# Fitting a helical minibinder to lumazine-binding protein

This site on lumazine-binding protein from Pseudomonadota mixes oily side chains with hydroxyls and charges across strands, a helix and loops. A binder has to displace water from that uneven surface and repay the cost with contacts of its own.

Target sequence: MTSHIKPIATSEYDAVIEAAQAYIDGYRAGDIAGIERAFHKDSVMWGYSGNDLLQGPATPVFASFFKSLGASPNVRSRLDILAIAPTAAVVRVDMENDVMGASFHDFLSLLKIDGQWKIISKIFQRYS

Starting binder, 94 residues: STEETERSLERAFELGRRFRNEPLDDDGLDELADELEELFQRVDRRLARSRRNPRARLSREDEETSQDAHIIAAFVLDDARARRRRNARARRAS

A model of the two together, with the target as the first chain:
């Protein structure tokens, strides 16, 4: 017996984008509280800068980055949902022109936890 | 030690601010890149020893601080090298 119930409401797409946008807004403003609201507390990140593979907890490095290098008020961004399911999603973020002039491709994995979409992991490629 | 890991992060901050705020010529970029490479390798070895040897294992806090320093140093080093390569290309084109 096949169900014809629509599994993902349009409002869920909006909520996923809003969650990912919160990360970008925090990065732009240098707002660690905003970053910590967007990411799960146990979230992780992995990625390349040049040929160097880097990894660690996702949020502490943003505090260090903002303290050392500042906010990125002129960063440009684009978000695309690559995959969505009732409680899981993947968003691609294109970011350009952070405070160092760097750009990123991010792949964010999100889960819906206690009714809120949270970023669980960030995989990134940094461009300089 | 906790002191050593905190000094590494402080150094990464200092080098990052120098790169961001100072108009560096090629000699300044080379000096900065050398300092960043030394810092990156020191932190990288500390993290590797912690993973490999239970008796050298860092606390969670010290591991996190070391990972932060590792990342900041890598970002700044990559940018310094990229600018240096662009400068070298510009000289060849002139």
């Amino acid at each position: 017996m096949t169900s014809h119930i629509k599994p993902i409401a349009t409002s869920e797409y909006d909520a996923v984008i809003e969650a990912a946008q919160a990360y970008i807004d925090g990065y732009r403003a240098g707002d660690i509280a905003g970053i910590e609201r967007a990411f799960h507390k146990d979230s992780v990140m992995w990625g390349y800068s040049g040929n160097d593979l880097l990894q660690g907890p996702a949020t502490p490095v943003f505090a260090s980055f903002f303290k050392s290098l500042g906010a990125s008020p002129n960063v440009r961004s684009r978000l695309d949902i690559l995959a969505i399911a009732p409680t899981a999603a993947v968003v691609r973020v294109d970011m350009e022109n952070d405070v160092m002039g760097a750009s990123f491709h991010d792949f964010l994995s999100l889960l819906k936890i206690d009714g809120q979409w949270k970023i669980i992991s960030k995989i990134f490629q940094r461009y300089s | 030690s906790t002191e050593e890991t905190e000094r590494s992060l402080e150094r990464a901050f200092e080098l990052g601010r120098r790169f961001r705020n100072e108009p560096l010529d090629d000699d300044g970029l080379d000096e900065l890149a050398d300092e960043l490479e030394e810092l990156f390798q020191r932190v990288d070895r500390r993290l590797a020893r912690s993973r490999r040897n239970p008796r050298a294992r860092l606390s969670r806090e010290d591991e996190e601080t070391s990972q932060d320093a590792h990342i900041i140093a890598a970002f700044v080093l990559d940018d310094a090298r990229a600018r240096r390569r662009r400068n070298a290309r510009a000289r060849r084109a002139s």

All structures and outcomes here are computed, and none has been confirmed by experiment. Each mutant is compared with the incumbent, the best design so far. Edited residues belong to the binder, and the residues they touch belong to the target.

## Helix 1 and the target's helical edge

Arg20 lies against Leu69 and Val99 and hydrogen-bonds to the Leu69 backbone. Does R20H make a better or a worse binder?

Prediction: Neither; it stays comparable. Histidine only grazes both residues, which suggests that arginine's contacts add little.

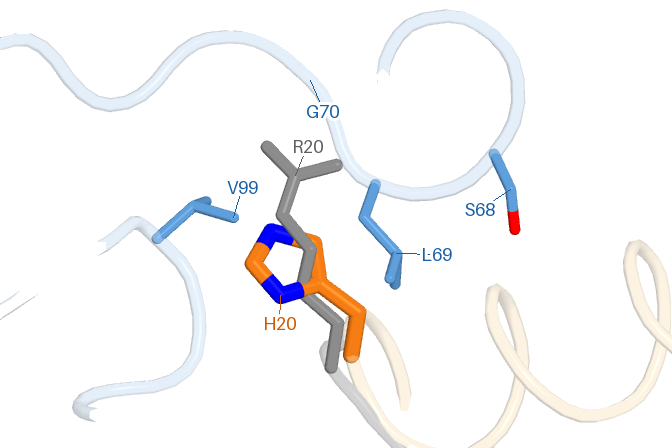
R20H beside target Leu69 and Val99, with the old side chain gray, the new one orange and target residues blue. Here and below, any dashes link polar atoms that lie close in one sampled model; only those that persist from model to model count as bonds in the text.

Leu9 only brushes Ser64. Does L9T strengthen predicted binding?

Prediction: No, binding stays about the same. Threonine makes no lasting contact. Binder Phe13 loses a backbone hydrogen bond to target Ser68 while binder Asp68 gains one to the target's Val61 backbone, perhaps an even trade.

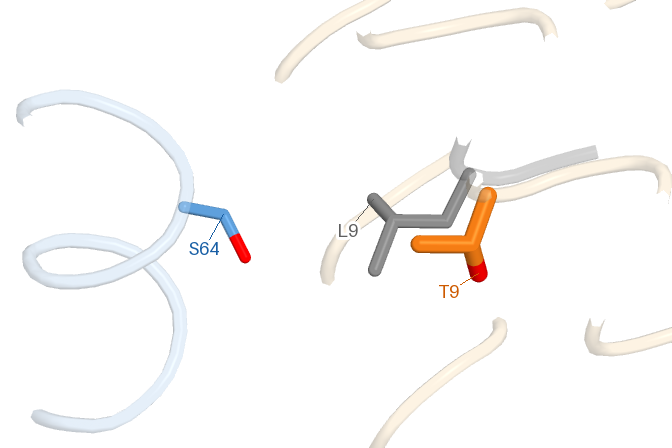
L9T beside target Ser64.

## Along the target's strands and helix

Ile71, on helix 3, nestles against Leu54 and Val61. Would I71R be a step backward?

Prediction: Yes, modelled binding worsens greatly. The binder no longer has a reliable placement, probably because a charged group is costly to bury between two oily residues.

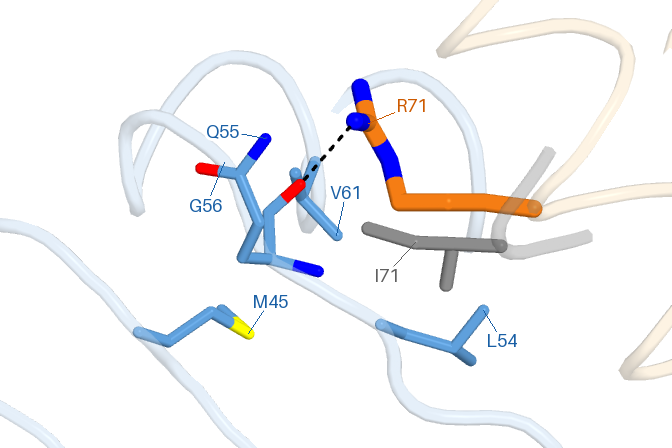
I71R among target Met45, Leu54 and Val61.

Arg17, on helix 1, rests on Ser68. How does predicted binding shift, if at all, with R17Y?

Prediction: It shifts sharply downward, and the arrangement of the complex becomes uncertain. A rigid ring may not fit where flexible arginine does, though this one contact hardly explains so large a loss.

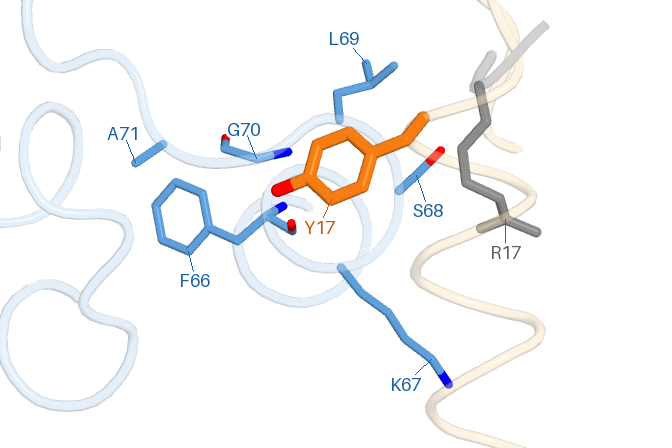
R17Y laid onto the earlier design's pose, near target Lys67, Ser68 and Leu69.

Phe75, on helix 3, touches Ser49, Leu54, Phe65, Phe104, Phe124 and Arg126, and its backbone hydrogen-bonds to Arg126. Would ordering F75L give me a better binder?

Prediction: No, a worse one. Leucine retains only Phe65 and Arg126. Binder Val76 picks up target Leu69, and binder Glu64 leaves target Pro57. Leucine seems too small to fill this aromatic pocket.

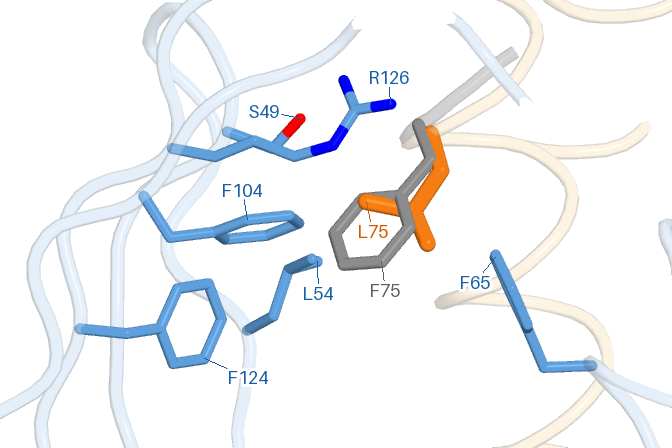
F75L among target Phe65, Phe104, Phe124 and Arg126.

Asp79, a turn further on, touches Met100 and forms a salt bridge with Arg126. Is the D79W mutant better than the incumbent?

Prediction: No, it is a poorer binder. Tryptophan reaches Phe65, Leu69, Met100, Ala102 and Arg126, but the salt bridge goes, and binder Ile72 and Val76 lose target Phe65 and Met100, respectively. Despite some new contacts elsewhere, the large ring probably costs more by displacing its neighbours.

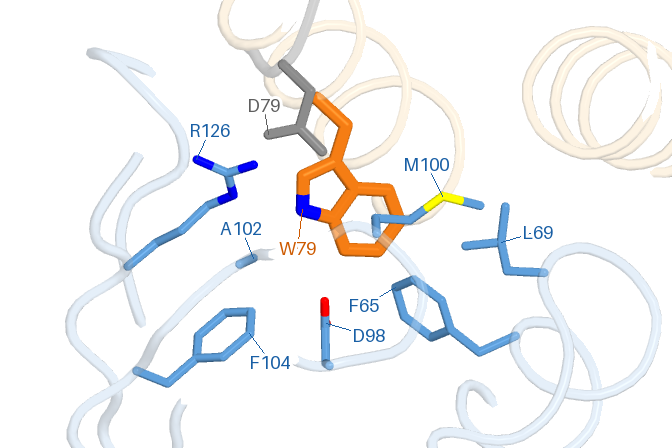
D79W near target Phe65, Leu69, Met100 and Arg126.

Ala74, on helix 3, sits against Leu54. Does A74L make the binder better or worse?

Prediction: Far worse, with no dependable docking. There is probably room for little more than a methyl group, so leucine would push the helix off the strand.

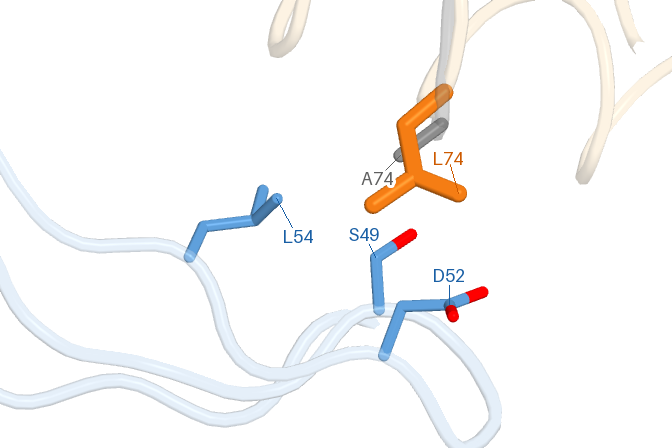
A74L beside target Ser49, Asp52 and Leu54.

Asp68, on helix 3, touches Pro60 and Val61 and hydrogen-bonds to Ser64. Does D68V strengthen predicted binding?

Prediction: Yes, greatly, and this mutant becomes the incumbent. Valine gives up the hydrogen bond and covers Pro57, Pro60 and Val61. Binder Phe40 gains target Leu54 and binder Ile71 gains target Met45 and Gln55, although binder Phe75 loses its backbone hydrogen bond. The likely benefit is that a nonpolar patch now meets hydrocarbon instead of a carboxylate that prefers water.

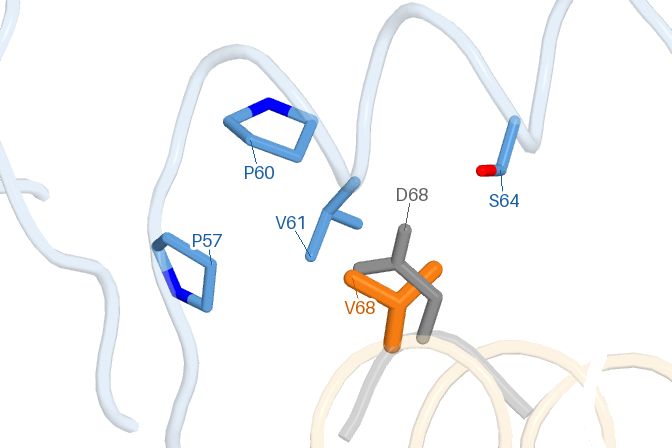
D68V with target Pro57, Pro60, Val61 and Ser64.

## The aromatic pocket

With Val68 in place, binder Phe75 still contacts target Ser49, Leu54, Phe65, Phe104, Phe124 and Arg126. Would F75D be a step backward?

Prediction: Yes, a large one. Aspartate forms a salt bridge and a backbone hydrogen bond with Arg126, and hydrogen-bonds to Ser49, which binder Asp78 releases. These polar links apparently cannot replace the ring's nonpolar packing.

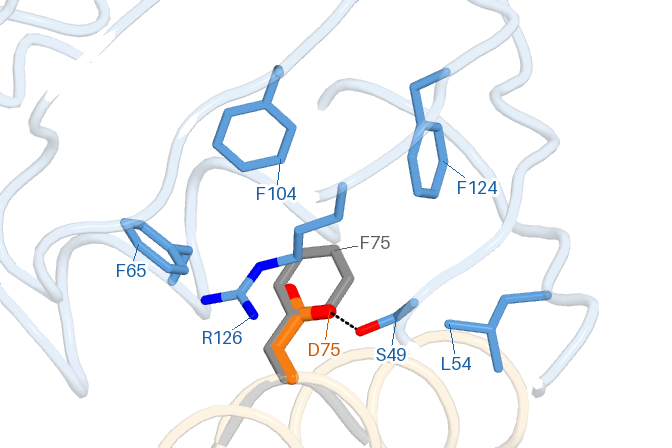
F75D with target Ser49, Phe65, Phe124 and Arg126.

F75A trims that same pocket-filling side chain to a methyl group. How does predicted binding shift, if at all?

Prediction: It falls steeply. Alanine touches only Arg126. Since no charge is introduced, leaving the pocket empty seems enough to cause a large loss.

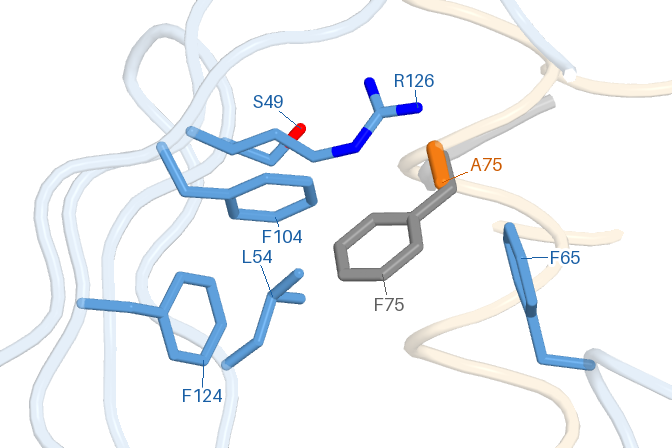
F75A facing target Phe65, Phe104, Phe124 and Arg126.

F75L again replaces the ring in that pocket, this time alongside binder Val68. Would ordering it give me a better binder than I have now?

Prediction: No, a worse binder. Leucine again reaches just Phe65 and Arg126. The loss is milder than with alanine, as partial filling of the pocket would suggest.

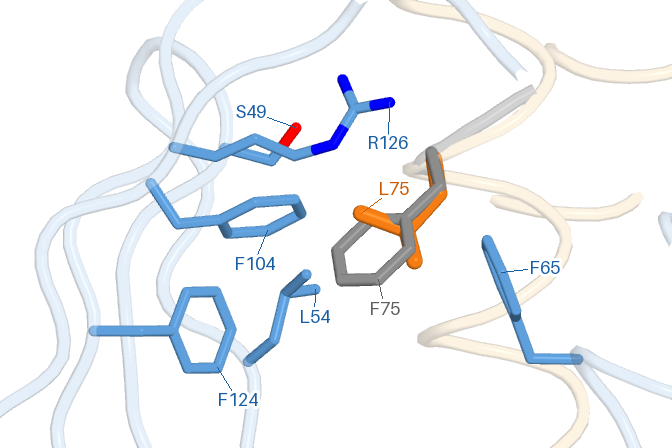
F75L near target Leu54, Phe65 and Arg126.

## Helix 3 on either side of the pocket

Gln67 lies along Gln55, Gly56 and Pro57. Is the Q67S mutant better than the incumbent?

Prediction: No, it is poorer. Serine scarcely reaches those residues, so glutamine's length probably matters for covering this stretch of strand.

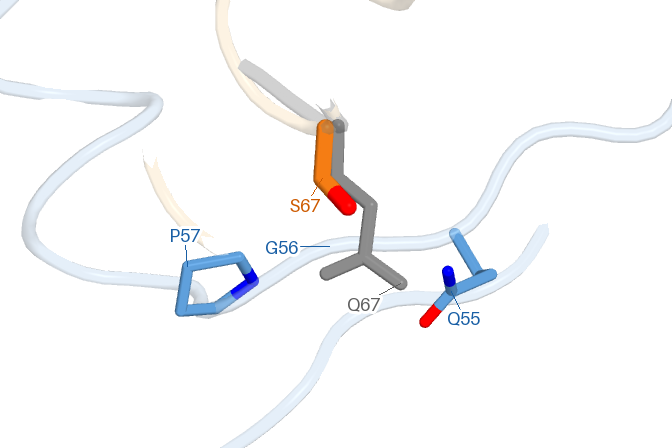
Q67S along target Gln55, Gly56 and Pro57.

Asp79 still touches Met100 and pairs with the charge of Arg126. Does D79S give a better or a worse binder?

Prediction: A better binder, so Ser79 joins Val68 in the incumbent. Serine hydrogen-bonds to Arg126, while binder Phe75 gains target Met100 and recovers its backbone hydrogen bond to target Arg126. Replacing aspartate may let this part of the helix settle more comfortably.

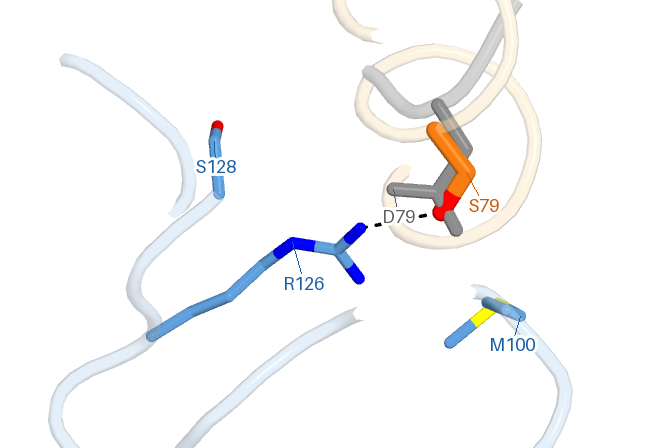
D79S beside target Met100, Arg126 and Ser128.

Ser79 now holds that hydrogen bond to Arg126. Does S79E strengthen predicted binding?

Prediction: No, it stays about the same. Glutamate restores the salt bridge, touches Met100 and hydrogen-bonds to Ser128, while binder Phe75 loses target Met100. Negative charge itself thus seems acceptable, perhaps when a longer side chain positions it.

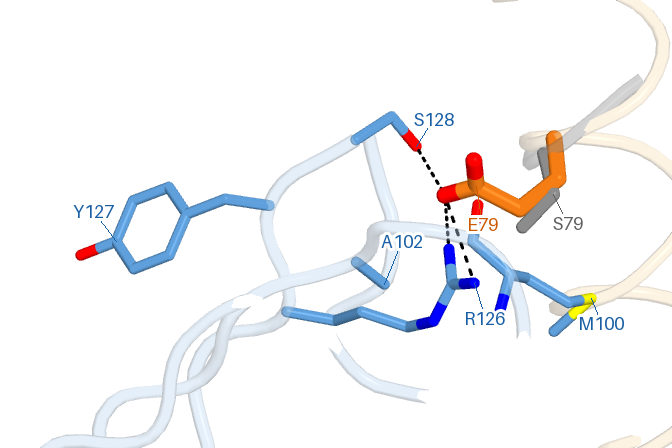
S79E near target Met100, Arg126 and Ser128.

S79I removes the hydroxyl that bonds to Arg126. Would that be a step backward?

Prediction: No, more like standing still, and serine stays. Isoleucine meets Met100, Ala102 and Ser128, but binder Phe75 loses its backbone hydrogen bond and its contacts with target Met100 and Phe104. Gains and losses plausibly cancel.

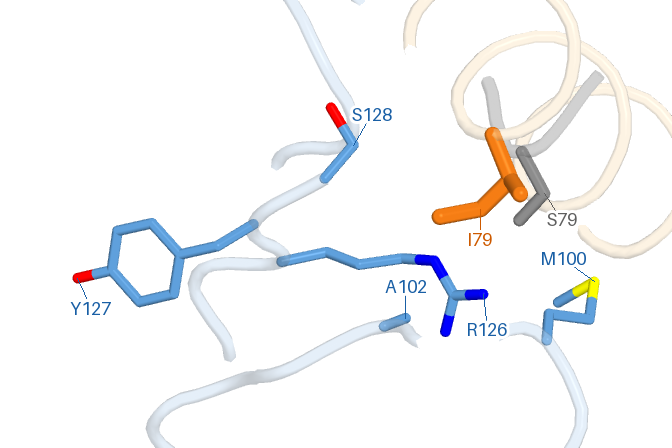
S79I with target Met100, Ala102 and Ser128.

## Helix 1 against the target's helix

Phe13 leans on Ser64 and Lys67, with a backbone hydrogen bond to Ser68. How does predicted binding shift, if at all, with F13I?

Prediction: It shifts upward, and the edit is carried forward. Isoleucine keeps those contacts and adds packing against Ser68. Binder Arg17 gains a hydrogen bond to the target's Lys67 backbone, though binder Phe19 loses target Met100. The more compact side chain may seat the two helices together more closely.

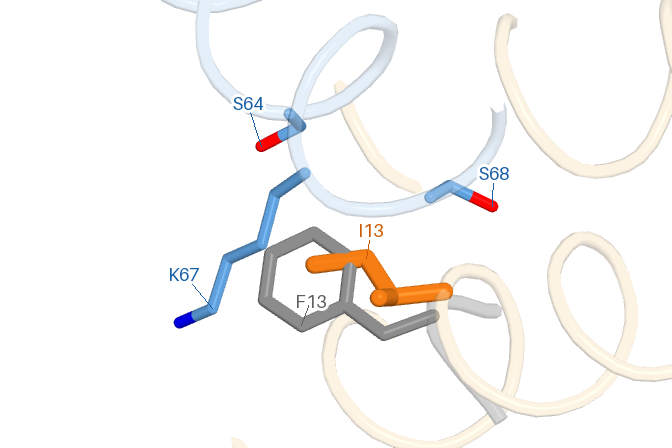
F13I against target Ser64, Lys67 and Ser68.

Arg20 now touches Leu69 and hydrogen-bonds to its backbone. Would ordering R20N give me a better binder?

Prediction: No, an equivalent one, so arginine stays. Asparagine makes the same contacts. As with histidine, neither arginine's length nor its charge appears necessary.

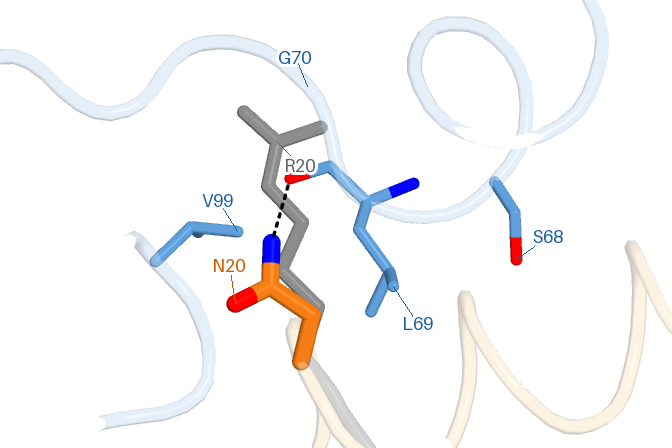
R20N beside target Leu69 and Gly70.

## The pocket and its rim

In the incumbent, Phe75 contacts Phe65, Met100 and Phe124, and its backbone hydrogen-bonds to Arg126. Is the F75Y mutant the better binder?

Prediction: No, they are on par. Tyrosine keeps all of these contacts, suggesting that the ring does the work and the hydroxyl is merely tolerated.

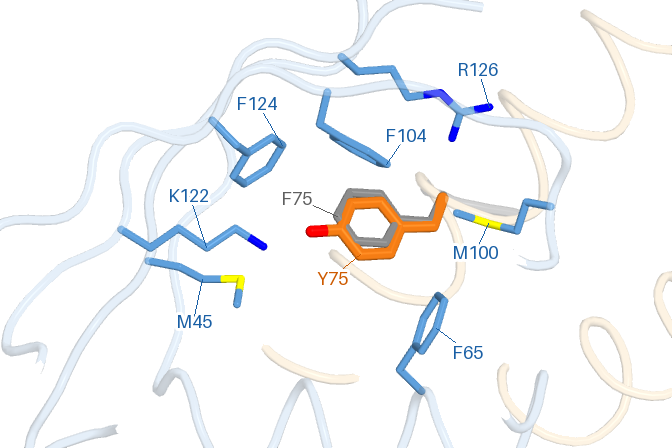
F75Y among target Phe65, Met100, Phe124 and Arg126.

Asp78, on helix 3, hydrogen-bonds to Ser49 and rests against Arg126. Does D78E make the binder better or worse?

Prediction: Neither; it remains comparable, and aspartate stays. Glutamate keeps Arg126 but loses the Ser49 bond, which therefore seems to contribute little.

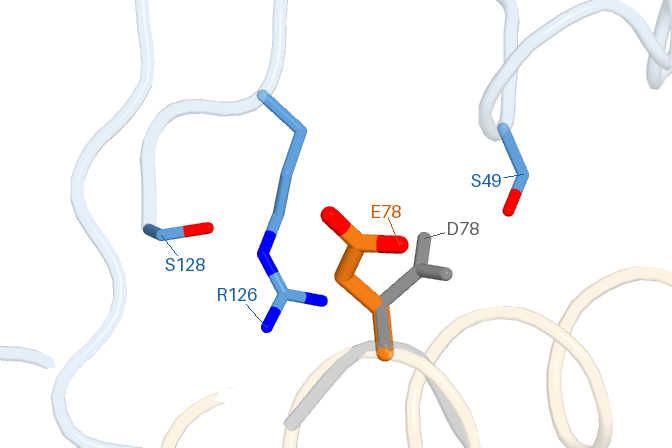
D78E near target Ser49, Arg126 and Ser128.

## The whole interface

The best design carries F13I, D68V and D79S. It is predicted to bind far better than the start, with a confidently modelled interface.

Final sequence: STEETERSLERAIELGRRFRNEPLDDDGLDELADELEELFQRVDRRLARSRRNPRARLSREDEETSQVAHIIAAFVLDSARARRRRNARARRAS

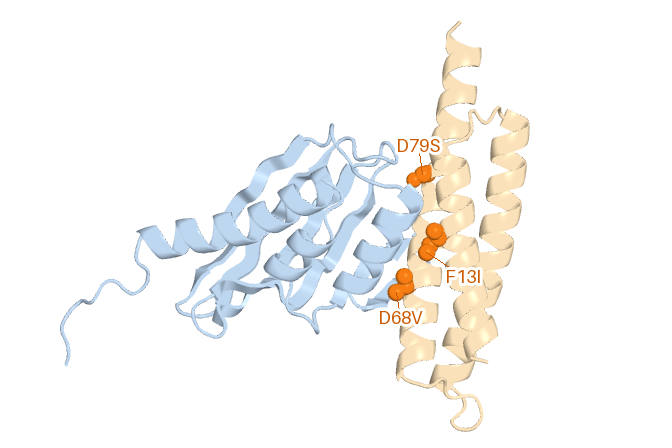
The final complex, with the target pale blue, the binder pale orange and side chains that differ from the start as orange spheres.

What does this target want from a binder? The predictions favor a closely fitted, nonpolar face on helix 3. Binder position 75 needs an aromatic ring, phenylalanine or tyrosine, against target Phe65 and Phe124. Binder Val68 suits the target's Pro57, Pro60 and Val61, while binder Ile71 and the small Ala74 cover target Leu54. Beside them, position 67 does better with glutamine's reach than with serine.

On helix 1, the predictions favor isoleucine over phenylalanine at 13 and arginine over tyrosine at 17. Binder positions 9, 20 and 78 tolerate the alternatives tried. At 79, serine, glutamate and isoleucine do about equally well, so a salt bridge to target Arg126 appears optional.

The predictions argue against charge on the nonpolar face (Asp68, Arg71 or Asp75 in the binder), smaller nonaromatic residues at 75, and bulk such as leucine at 74 or tryptophan at 79.